The target was a DUF2247 family protein from Carnobacterium.

Target sequence: MKLKNVKLTNIRYNWSTIYVGIEEGYFDETVLTDYAIELMEKGEDSDFINELAWGISKDELPEVMLNIKISYLPEIDETKFEWSFENEKLRYVYLSNLKNESKDNQELLNGITQFYDNHNYPEDMIPFINYMPQDSPSNENDMLKKFNEFLKIEKEKLLG

Starting minibinder sequence: MKLTPEESAILQDFLSKVFELSRETSDPEENRKKVREYAKQAFEKGGIDILRRFKEAIEHHGSIYKVPGVSEEYFADVLEILEELIANQ

The predicted pose of the binder on its target:
């Protein structure tokens, strides 16, 4: 996922979002360059931000992440709630982009289920996972209705 | 580790079959035979790592999460079968 994917959702993001997104595997190191360019366009002119804007290697990433933590996120280790909020934000962004990029309902449901299997089986996603038992004759439309309501609720939590 | 789309399809097929069996009123011994058959078929497609991933999925759904219409006893049976198959490799 790239910074542009977050921009498409109009969800607010900051250093917390970028840091958690790298640590949780949503972004690679290139998100730092994209974000640094955006910050420079808004007037930031530190040596660190300029370095990020020119690009960093994967080998540099651990030291860069430590500097981000110290310089911008000194409280990140003290606030478990902030991590969970950013992780749910990133999940919403990912699933929203998956919805827009999937060519049909079957591809979307398979991608949702793949996300679920790859992100430790979040309990709140169970109602629309395609291998779960159904209480009545059910179809892709019923699961997608539940998924769309889930996205709506998650978006409201993020705006609220 | 992240599942590939092919591995995800194997996992989804197995879990769908296992959860469908949980809704049947058939003999528990017959259900255990079918679960073993499904796990062996998936092993032939995806190897030992797919069985370990099945075990992880069943553990999450049976001990931590509530799946509608599926009992904890049934999940315990499935886990036992998976553990036996893994140990025999």
């Amino acid at each position: 996922m790239k910074l542009k994917n977050v921009k498409l959702t109009n969800i607010r993001y900051n250093w917390s979002t970028i840091y958690v997104g790298i640590e949780e595997g949503y972004f690679d190191e290139t998100v730092l360059t994209d974000y640094a360019i955006e910050l420079m366009e808004k007037g930031e002119d530190s040596d660190f931000i300029n370095e990020l804007a020119w690009g960093i290697s994967k080998d540099e990433l651990p030291e860069v992440m430590l500097n981000i933590k110290i310089s911008y996120l000194p409280e990140i280790d003290e606030t478990k709630f902030e991590w969970s909020f950013e992780n749910e934000k990133l999940r919403y962004v990912y699933l929203s982009n998956l919805k827009n990029e999937s060519k049909d309902n079957q591809e979307l449901l398979n991608g949702i289920t793949q996300f679920y299997d790859n992100h430790n089986y979040p309990e709140d996603m169970i109602p629309f996972i395609n291998y779960m038992p159904q209480d009545s004759p059910s179809n892709e439309n019923d699961m997608l209705k539940k998924f769309n309501e889930f996205l709506k609720i998650e978006k409201e939590k993020l705006l609220g | 580790m992240k599942l590939t789309p092919e591995e995800s399809a194997i996992l989804q097929d197995f879990l769908s079959k296992v959860f469908e069996l949980s809704r049947e009123t058939s003999d528990p011994e017959e259900n255990r035979k079918k679960v073993r058959e499904y796990a062996k078929q998936a092993f032939e497609k995806g190897g030992i790592d797919i069985l370990r991933r099945f075990k992880e999925a069943i553990e999450h759904h049976g001990s931590i999460y509530k799946v509608p219409g599926v009992s904890e006893e049934y999940f315990a049976d499935v886990l036992e079968i998976l553990e036996e198959l893994i140990a025999n490799q």

All structures and binding effects described here were computed and would need experiments to confirm them.

The first candidate changed Leu15 to Ala in the binder's first helix, where the leucine lay against the target's Tyr131. It was predicted to bind far worse than the starting design, which remained the incumbent. No reliable bound arrangement emerged, suggesting that a methyl group was too small to support the aromatic ring.

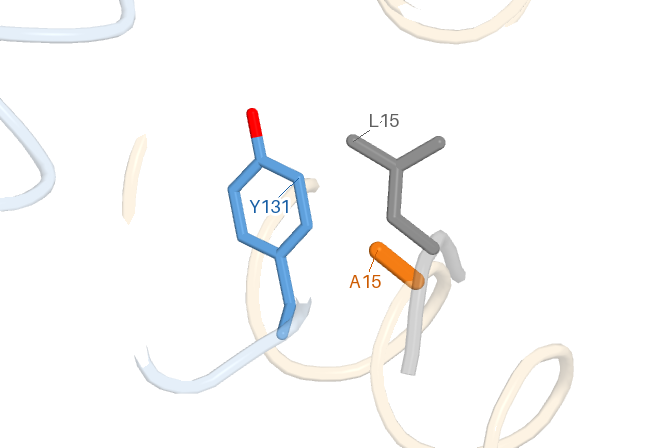
Leu15 to Ala beside Tyr131, with the old side chain in gray, the new one in orange and the target in blue. Dashes in these pictures mark polar contacts in a single prediction; a bond that most other predictions lack is treated as absent in the text.

Near the binder's N-terminus, Lys2 to Val replaced a residue that rested on the target's Asn118 and hydrogen-bonded to His119. The modelled interaction got weaker. Valine only grazed Asn118 and lost the hydrogen bond, probably because it had neither lysine's reach nor its polar tip.

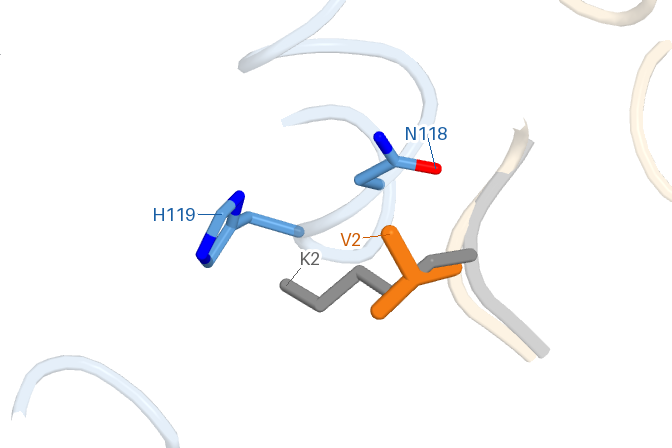
Lys2 to Val, with the target's Asn118 and His119.

Ser16 to Ile altered another first-helix residue touching the target's Tyr131. This candidate scored about level with the incumbent and was not kept. Isoleucine met the same ring, so the extra hydrophobic bulk apparently added little.

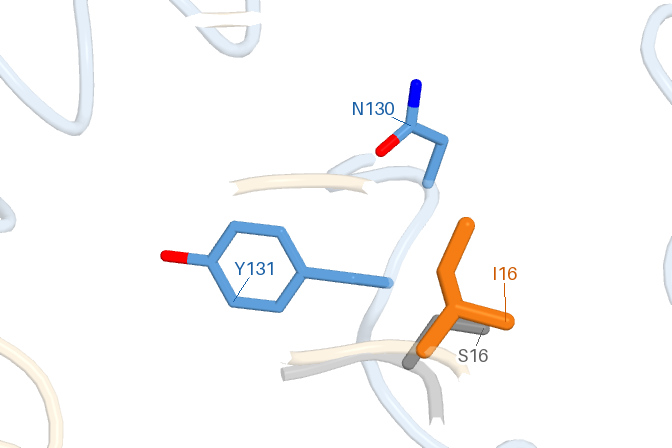
Ser16 to Ile near the target's Asn130 and Tyr131.

Arg23 to Glu and Arg53 to Glu were made together. Arg23, in the first helix, had contacted the target's Pro133 and hydrogen-bonded to the Gln134 backbone; Arg53, in the third, had hydrogen-bonded to the target's Tyr121 and Asp117 backbone. The pair was predicted to bind worse. Both glutamates made only marginal contact. A carboxylate cannot donate hydrogen bonds to backbone carbonyls as arginine can, and nearby target aspartates may have repelled it, but the two substitutions' effects could not be separated.

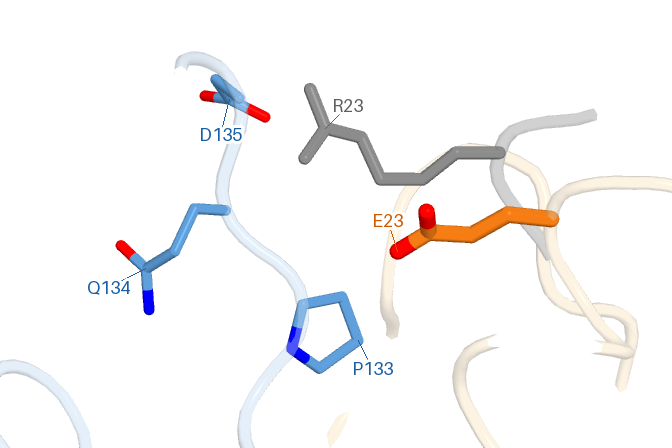
Arg23 to Glu, with the target's Pro133, Gln134 and Asp135.

The next candidate combined Leu3 to Tyr with Arg23 to His. Leu3, in the N-terminal loop, had used its backbone to hydrogen-bond to the target's Gln114 and Asn118, while Arg23 had engaged Pro133 and Gln134. The result scored below the incumbent. Tyr3 lay against the target's Asp117 and Asn118 and hydrogen-bonded to Tyr121, but lost the bond to Gln114; His23 kept only Pro133. The binder's Arg53 also lost its bond to Asp117, so the new contacts may have come at the expense of better ones.

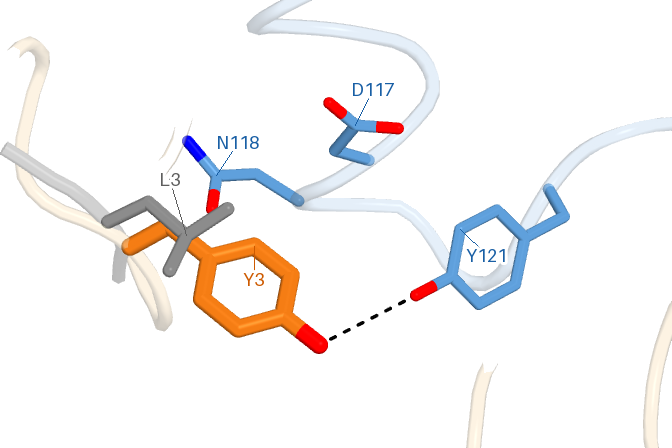
Leu3 to Tyr among the target's Asp117, Asn118 and Tyr121.

Leu15 to Tyr put an aromatic ring in place of the leucine beside the target's Tyr131. Predicted binding worsened. Tyr15 still touched that residue, but the binder's Leu11 came away from the target's Asp117, and Ser16 from Tyr131. The rigid ring may have crowded its neighbours out of position.

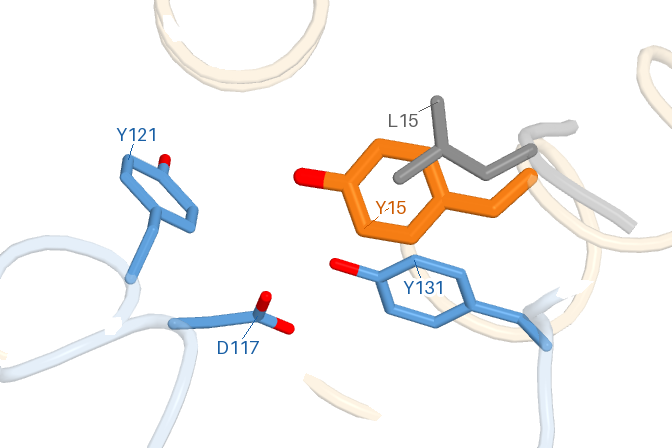
Leu15 to Tyr, with the target's Asp117, Tyr121 and Tyr131.

In the loop after the binder's third helix, Tyr65 to Asn replaced a residue that touched the target's Tyr121, Glu123 and Ile126 and hydrogen-bonded to the Tyr121 backbone. The modelled interaction became much weaker, and the binder could not be placed with confidence. Asparagine could form hydrogen bonds but probably lacked the length and broad surface needed to span this patch.

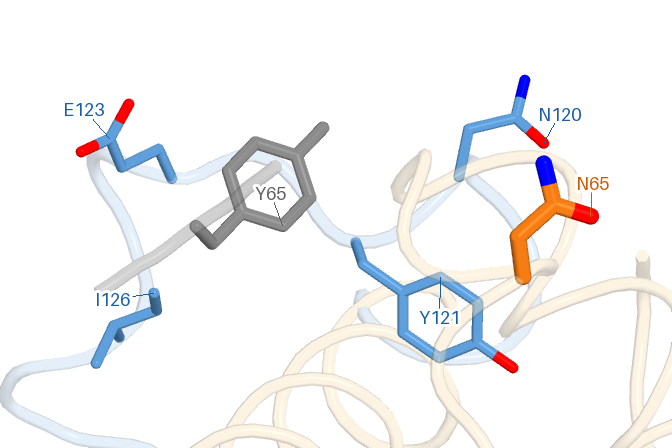
Tyr65 to Asn, laid onto the earlier design's pose, with the target's Asn120, Tyr121, Glu123 and Ile126.

Ala57 to Phe enlarged a third-helix residue that sat against the target's Tyr121. This candidate was predicted to bind worse. Phe57 reached both Tyr121 and Tyr131, but the binder's His61 lost its packing with the target's Tyr116 and Tyr131, and Ser16 lost Tyr131 too. The ring seemed to compete for space that was already well used.

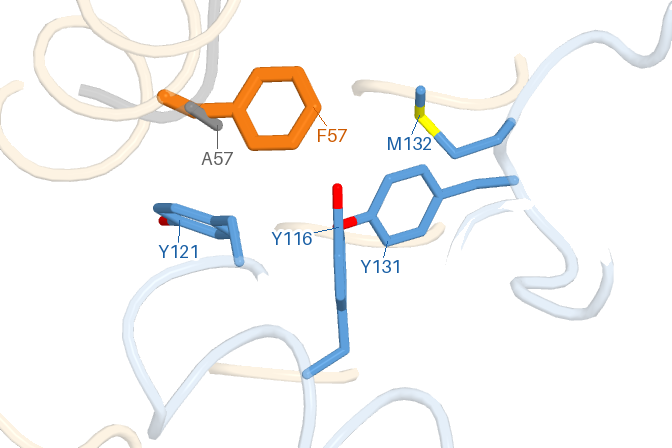
Ala57 to Phe among the target's Tyr116, Tyr121, Tyr131 and Met132.

Met1 to Glu changed the binder's first residue, which only brushed the target's Asn118. Predicted binding was essentially unchanged, and the incumbent stayed. Glu1 was just as peripheral, which likely explained the indifference. New contacts from the binder's Glu56 and His60 to the target's Tyr121 brought no evident benefit.

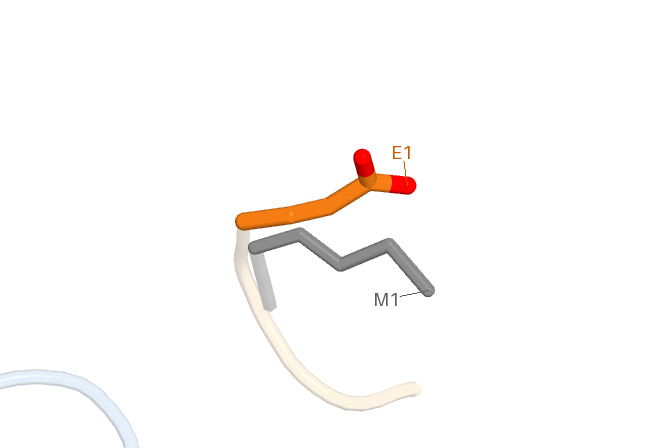
Met1 to Glu, with no target residue close enough to be drawn.

Leu15 to Trp was paired with Arg53 to Leu, replacing the binder's contact with the target's Tyr131 and its hydrogen bonds to Asp117 and Tyr121. The modelled interaction got weaker. Trp15 still met Tyr131, but Leu53 made no lasting contact, and the binder's His61 slipped off the target's Tyr131 and Met132. Crowding by the indole, loss of arginine's hydrogen bonds, or both could have been responsible.

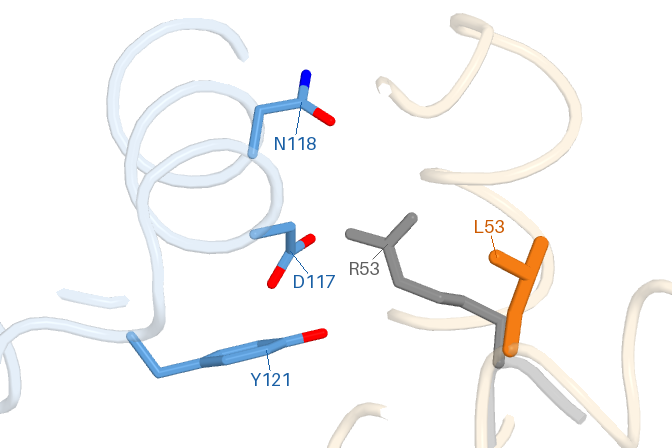
Arg53 to Leu, with the target's Asp117, Asn118 and Tyr121.

Gln12 to His and Ser16 to Val came together in the first helix. Gln12 had lain against the target's Thr113 and Tyr131, and Ser16 against Tyr131. The candidate scored below the incumbent. Both new residues kept those contacts, and His12 added a hydrogen bond to the target's Asp117. However, the binder's Phe19 lost the target's Met132 and His61 lost Tyr131, hinting at a poorer overall fit that could not be assigned to either substitution.

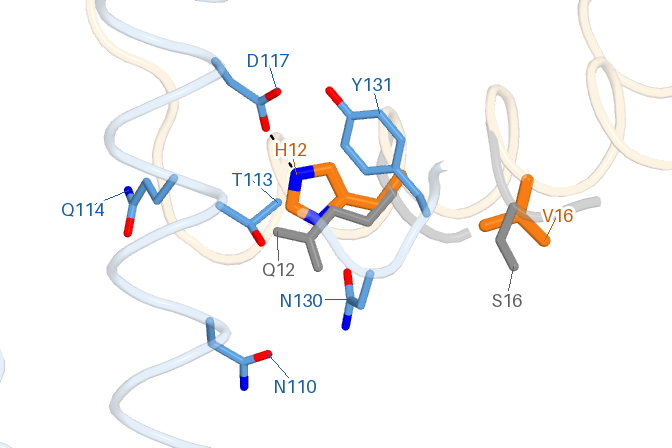
Gln12 to His and Ser16 to Val, with the target's Asn110, Thr113, Gln114, Asp117, Asn130 and Tyr131.

Leu15 to Met exchanged the branched side chain against the target's Tyr131 for an unbranched one. The modelled interaction got stronger, and this candidate became the incumbent. Methionine touched the same residue, so the contacts alone did not explain the gain. Its flexible, sulfur-containing chain may have fitted the ring more closely, filling space that alanine left empty without the bulk of an aromatic group.

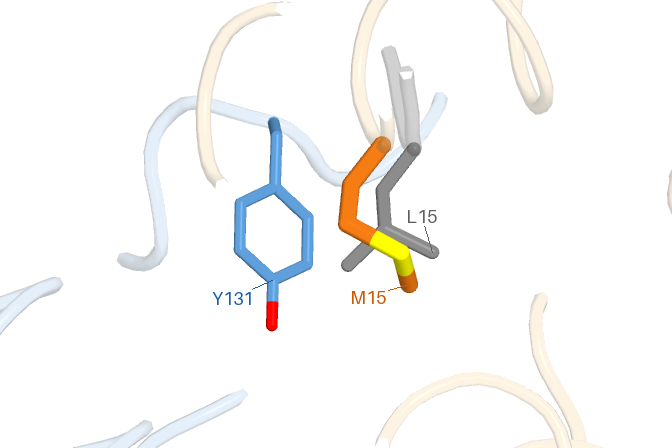
Leu15 to Met beside the target's Tyr131.

Arg23 to Gln was made on the Met15 design, in which the arginine only skimmed the target's Pro133 and Gln134. It was predicted to bind about equally well and was not adopted. Gln23 settled against Pro133. Elsewhere, the binder's Lys66 gained the target's Glu123 while Tyr65 lost Glu123 and Ile126, so gains and losses may have cancelled.

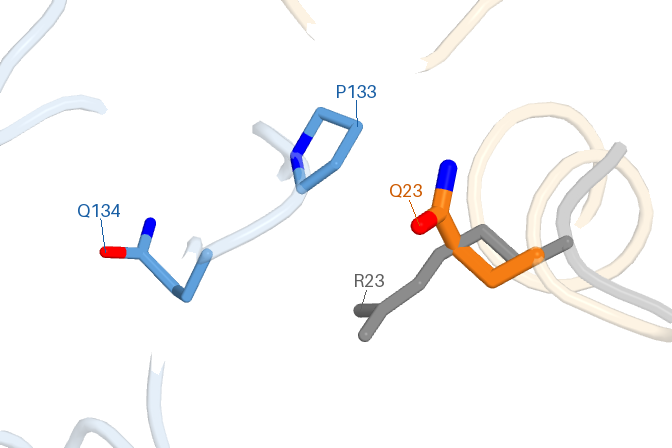
Arg23 to Gln near the target's Pro133 and Gln134.

Phe19 to Glu replaced a first-helix ring that lay across the target's Tyr131, Met132 and Pro133. The candidate scored below the incumbent. Glu19 retained only Pro133, and the binder's Ser16 also lost Tyr131. A charged carboxylate was probably a poor cover for this largely nonpolar loop surface.

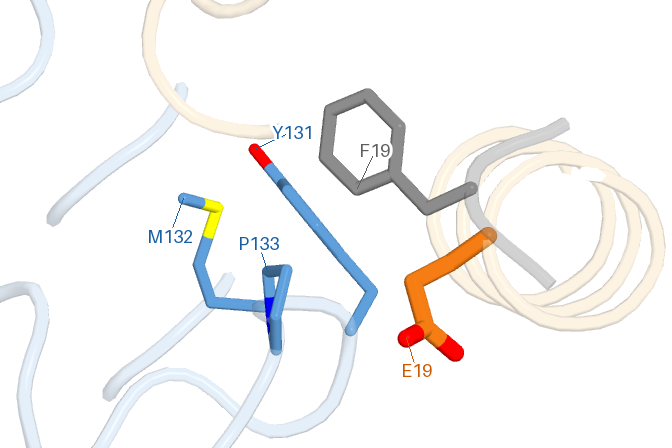
Phe19 to Glu, with the target's Tyr131, Met132 and Pro133.

Arg23 to Gln was then combined with Lys40 to Glu. Arg23 was in only light contact with the target's Pro133 and Gln134, and Lys40, in the second helix, had no persistent partner on the target. Predicted binding held roughly steady, and neither substitution was retained. Gln23 again rested on Pro133, while Glu40 stayed out of the interface, which probably made its charge reversal unimportant.

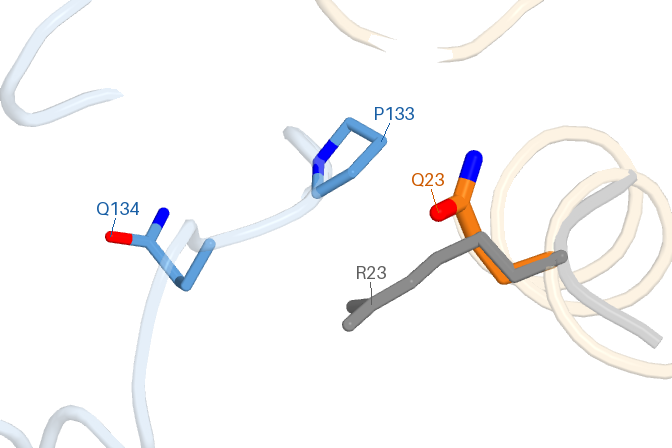
Arg23 to Gln, with the target's Pro133 and Gln134.

Phe54 to Ile altered a third-helix residue that made no regular contact with the target. This candidate was predicted to bind better and became the incumbent, carrying Met15 and Ile54. Isoleucine made no such contact either, and the binder's Leu11 and Tyr65 lost their packing with the target's Asp117 and Glu123, respectively. The contacts did not account for the improvement; a change in packing within the binder was one possibility.

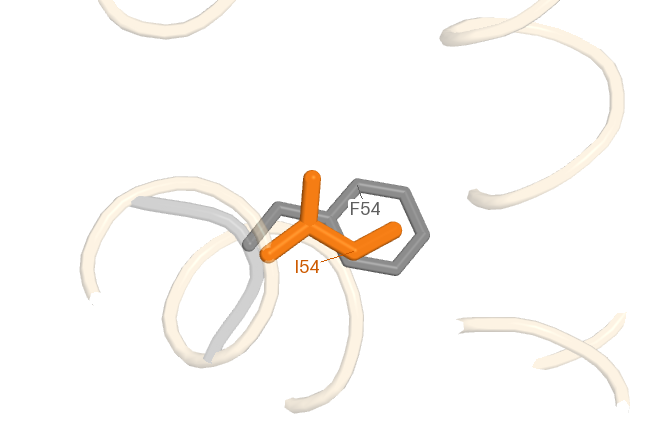
Phe54 to Ile, with no target residue near enough to be drawn.

Met15 to Leu restored the original residue at the position touching the target's Tyr131, now alongside Ile54. The modelled interaction weakened, so Met15 stayed. Leucine still reached the ring, which again suggested that the difference lay in how closely each side chain fitted.

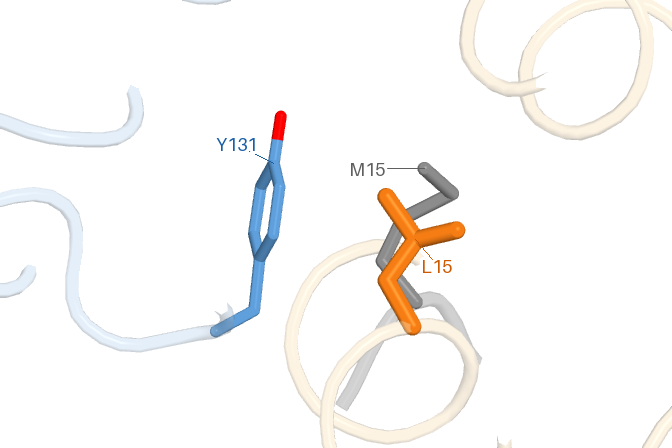
Met15 to Leu beside the target's Tyr131.

Arg23 to Gln was next paired with Ile64 to Thr. In this incumbent, Arg23 contacted the target's Pro133 and hydrogen-bonded to the Gln134 backbone, while Ile64, at the end of the third helix, grazed the target's Glu123. The candidate scored above the incumbent and replaced it. Gln23 kept Pro133 without the hydrogen bond, and Thr64 had no consistent target contact, leaving the gain unexplained by contacts. Threonine may have suited a spot near an acidic residue, but it was never tested alone, and the neutral results for Gln23 came from before Ile54 was introduced.

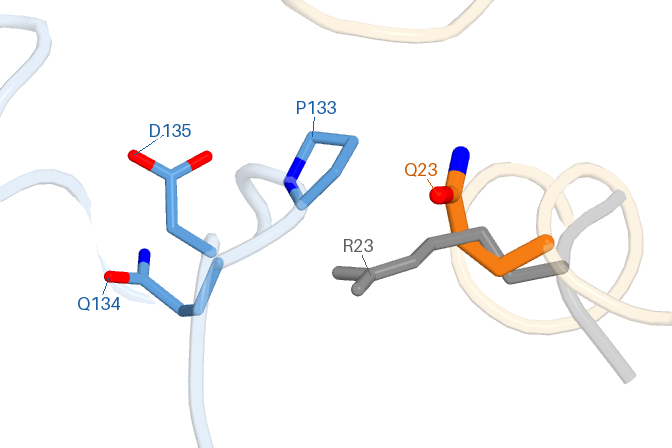
Arg23 to Gln, with the target's Pro133, Gln134 and Asp135.

That candidate was the best overall. It carried Leu15 to Met, Arg23 to Gln, Phe54 to Ile and Ile64 to Thr, had a confidently modelled interface, and was predicted to bind far better than the starting design.

Final sequence: MKLTPEESAILQDFMSKVFELSQETSDPEENRKKVREYAKQAFEKGGIDILRRIKEAIEHHGSTYKVPGVSEEYFADVLEILEELIANQ

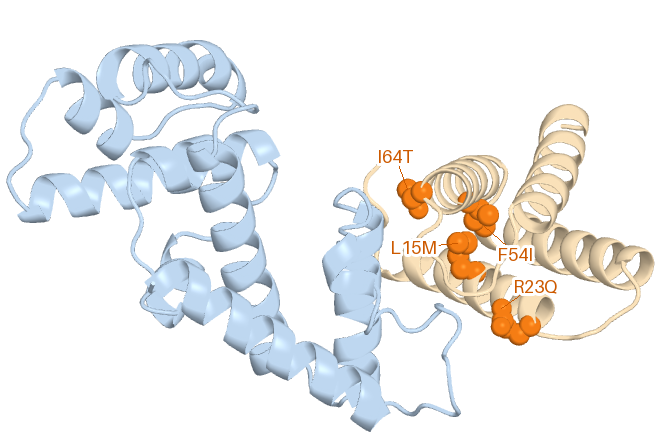
The final complex, with the target in pale blue, the binder in pale orange and the side chains that differ from the start as orange spheres.

Overall, the predictions favored a close fit around the target's Tyr131 and Tyr121. The binder's Gln12, Met15, Ser16 and Phe19 met Tyr131, with a flexible, medium-sized hydrophobic residue preferred at position 15 and an aromatic ring at 19 extending over the target's Met132 and Pro133. At Tyr121, the favored design had hydrogen bonds from Arg53 and Glu56, a small residue at 57, and packing from His60 and His61, the latter also hydrogen-bonding to the target's Tyr116. A long polar residue was preferred at binder position 2, beside the target's Asn118. Tyrosine was strongly favored over asparagine at binder position 65 in the starting design, although it was no longer among the final design's main contacts. Ile54 was favored despite making no steady contact, and glutamine was tolerated at 23.

The predictions disfavored alanine or an aromatic ring at binder position 15, a bulky ring at 57, a negative charge at 19 and a short hydrophobic residue at 2. Both candidates that removed Arg53 also scored lower, though each carried another substitution. New contacts tended not to help in these models when they came with the loss of existing packing around the target's tyrosines.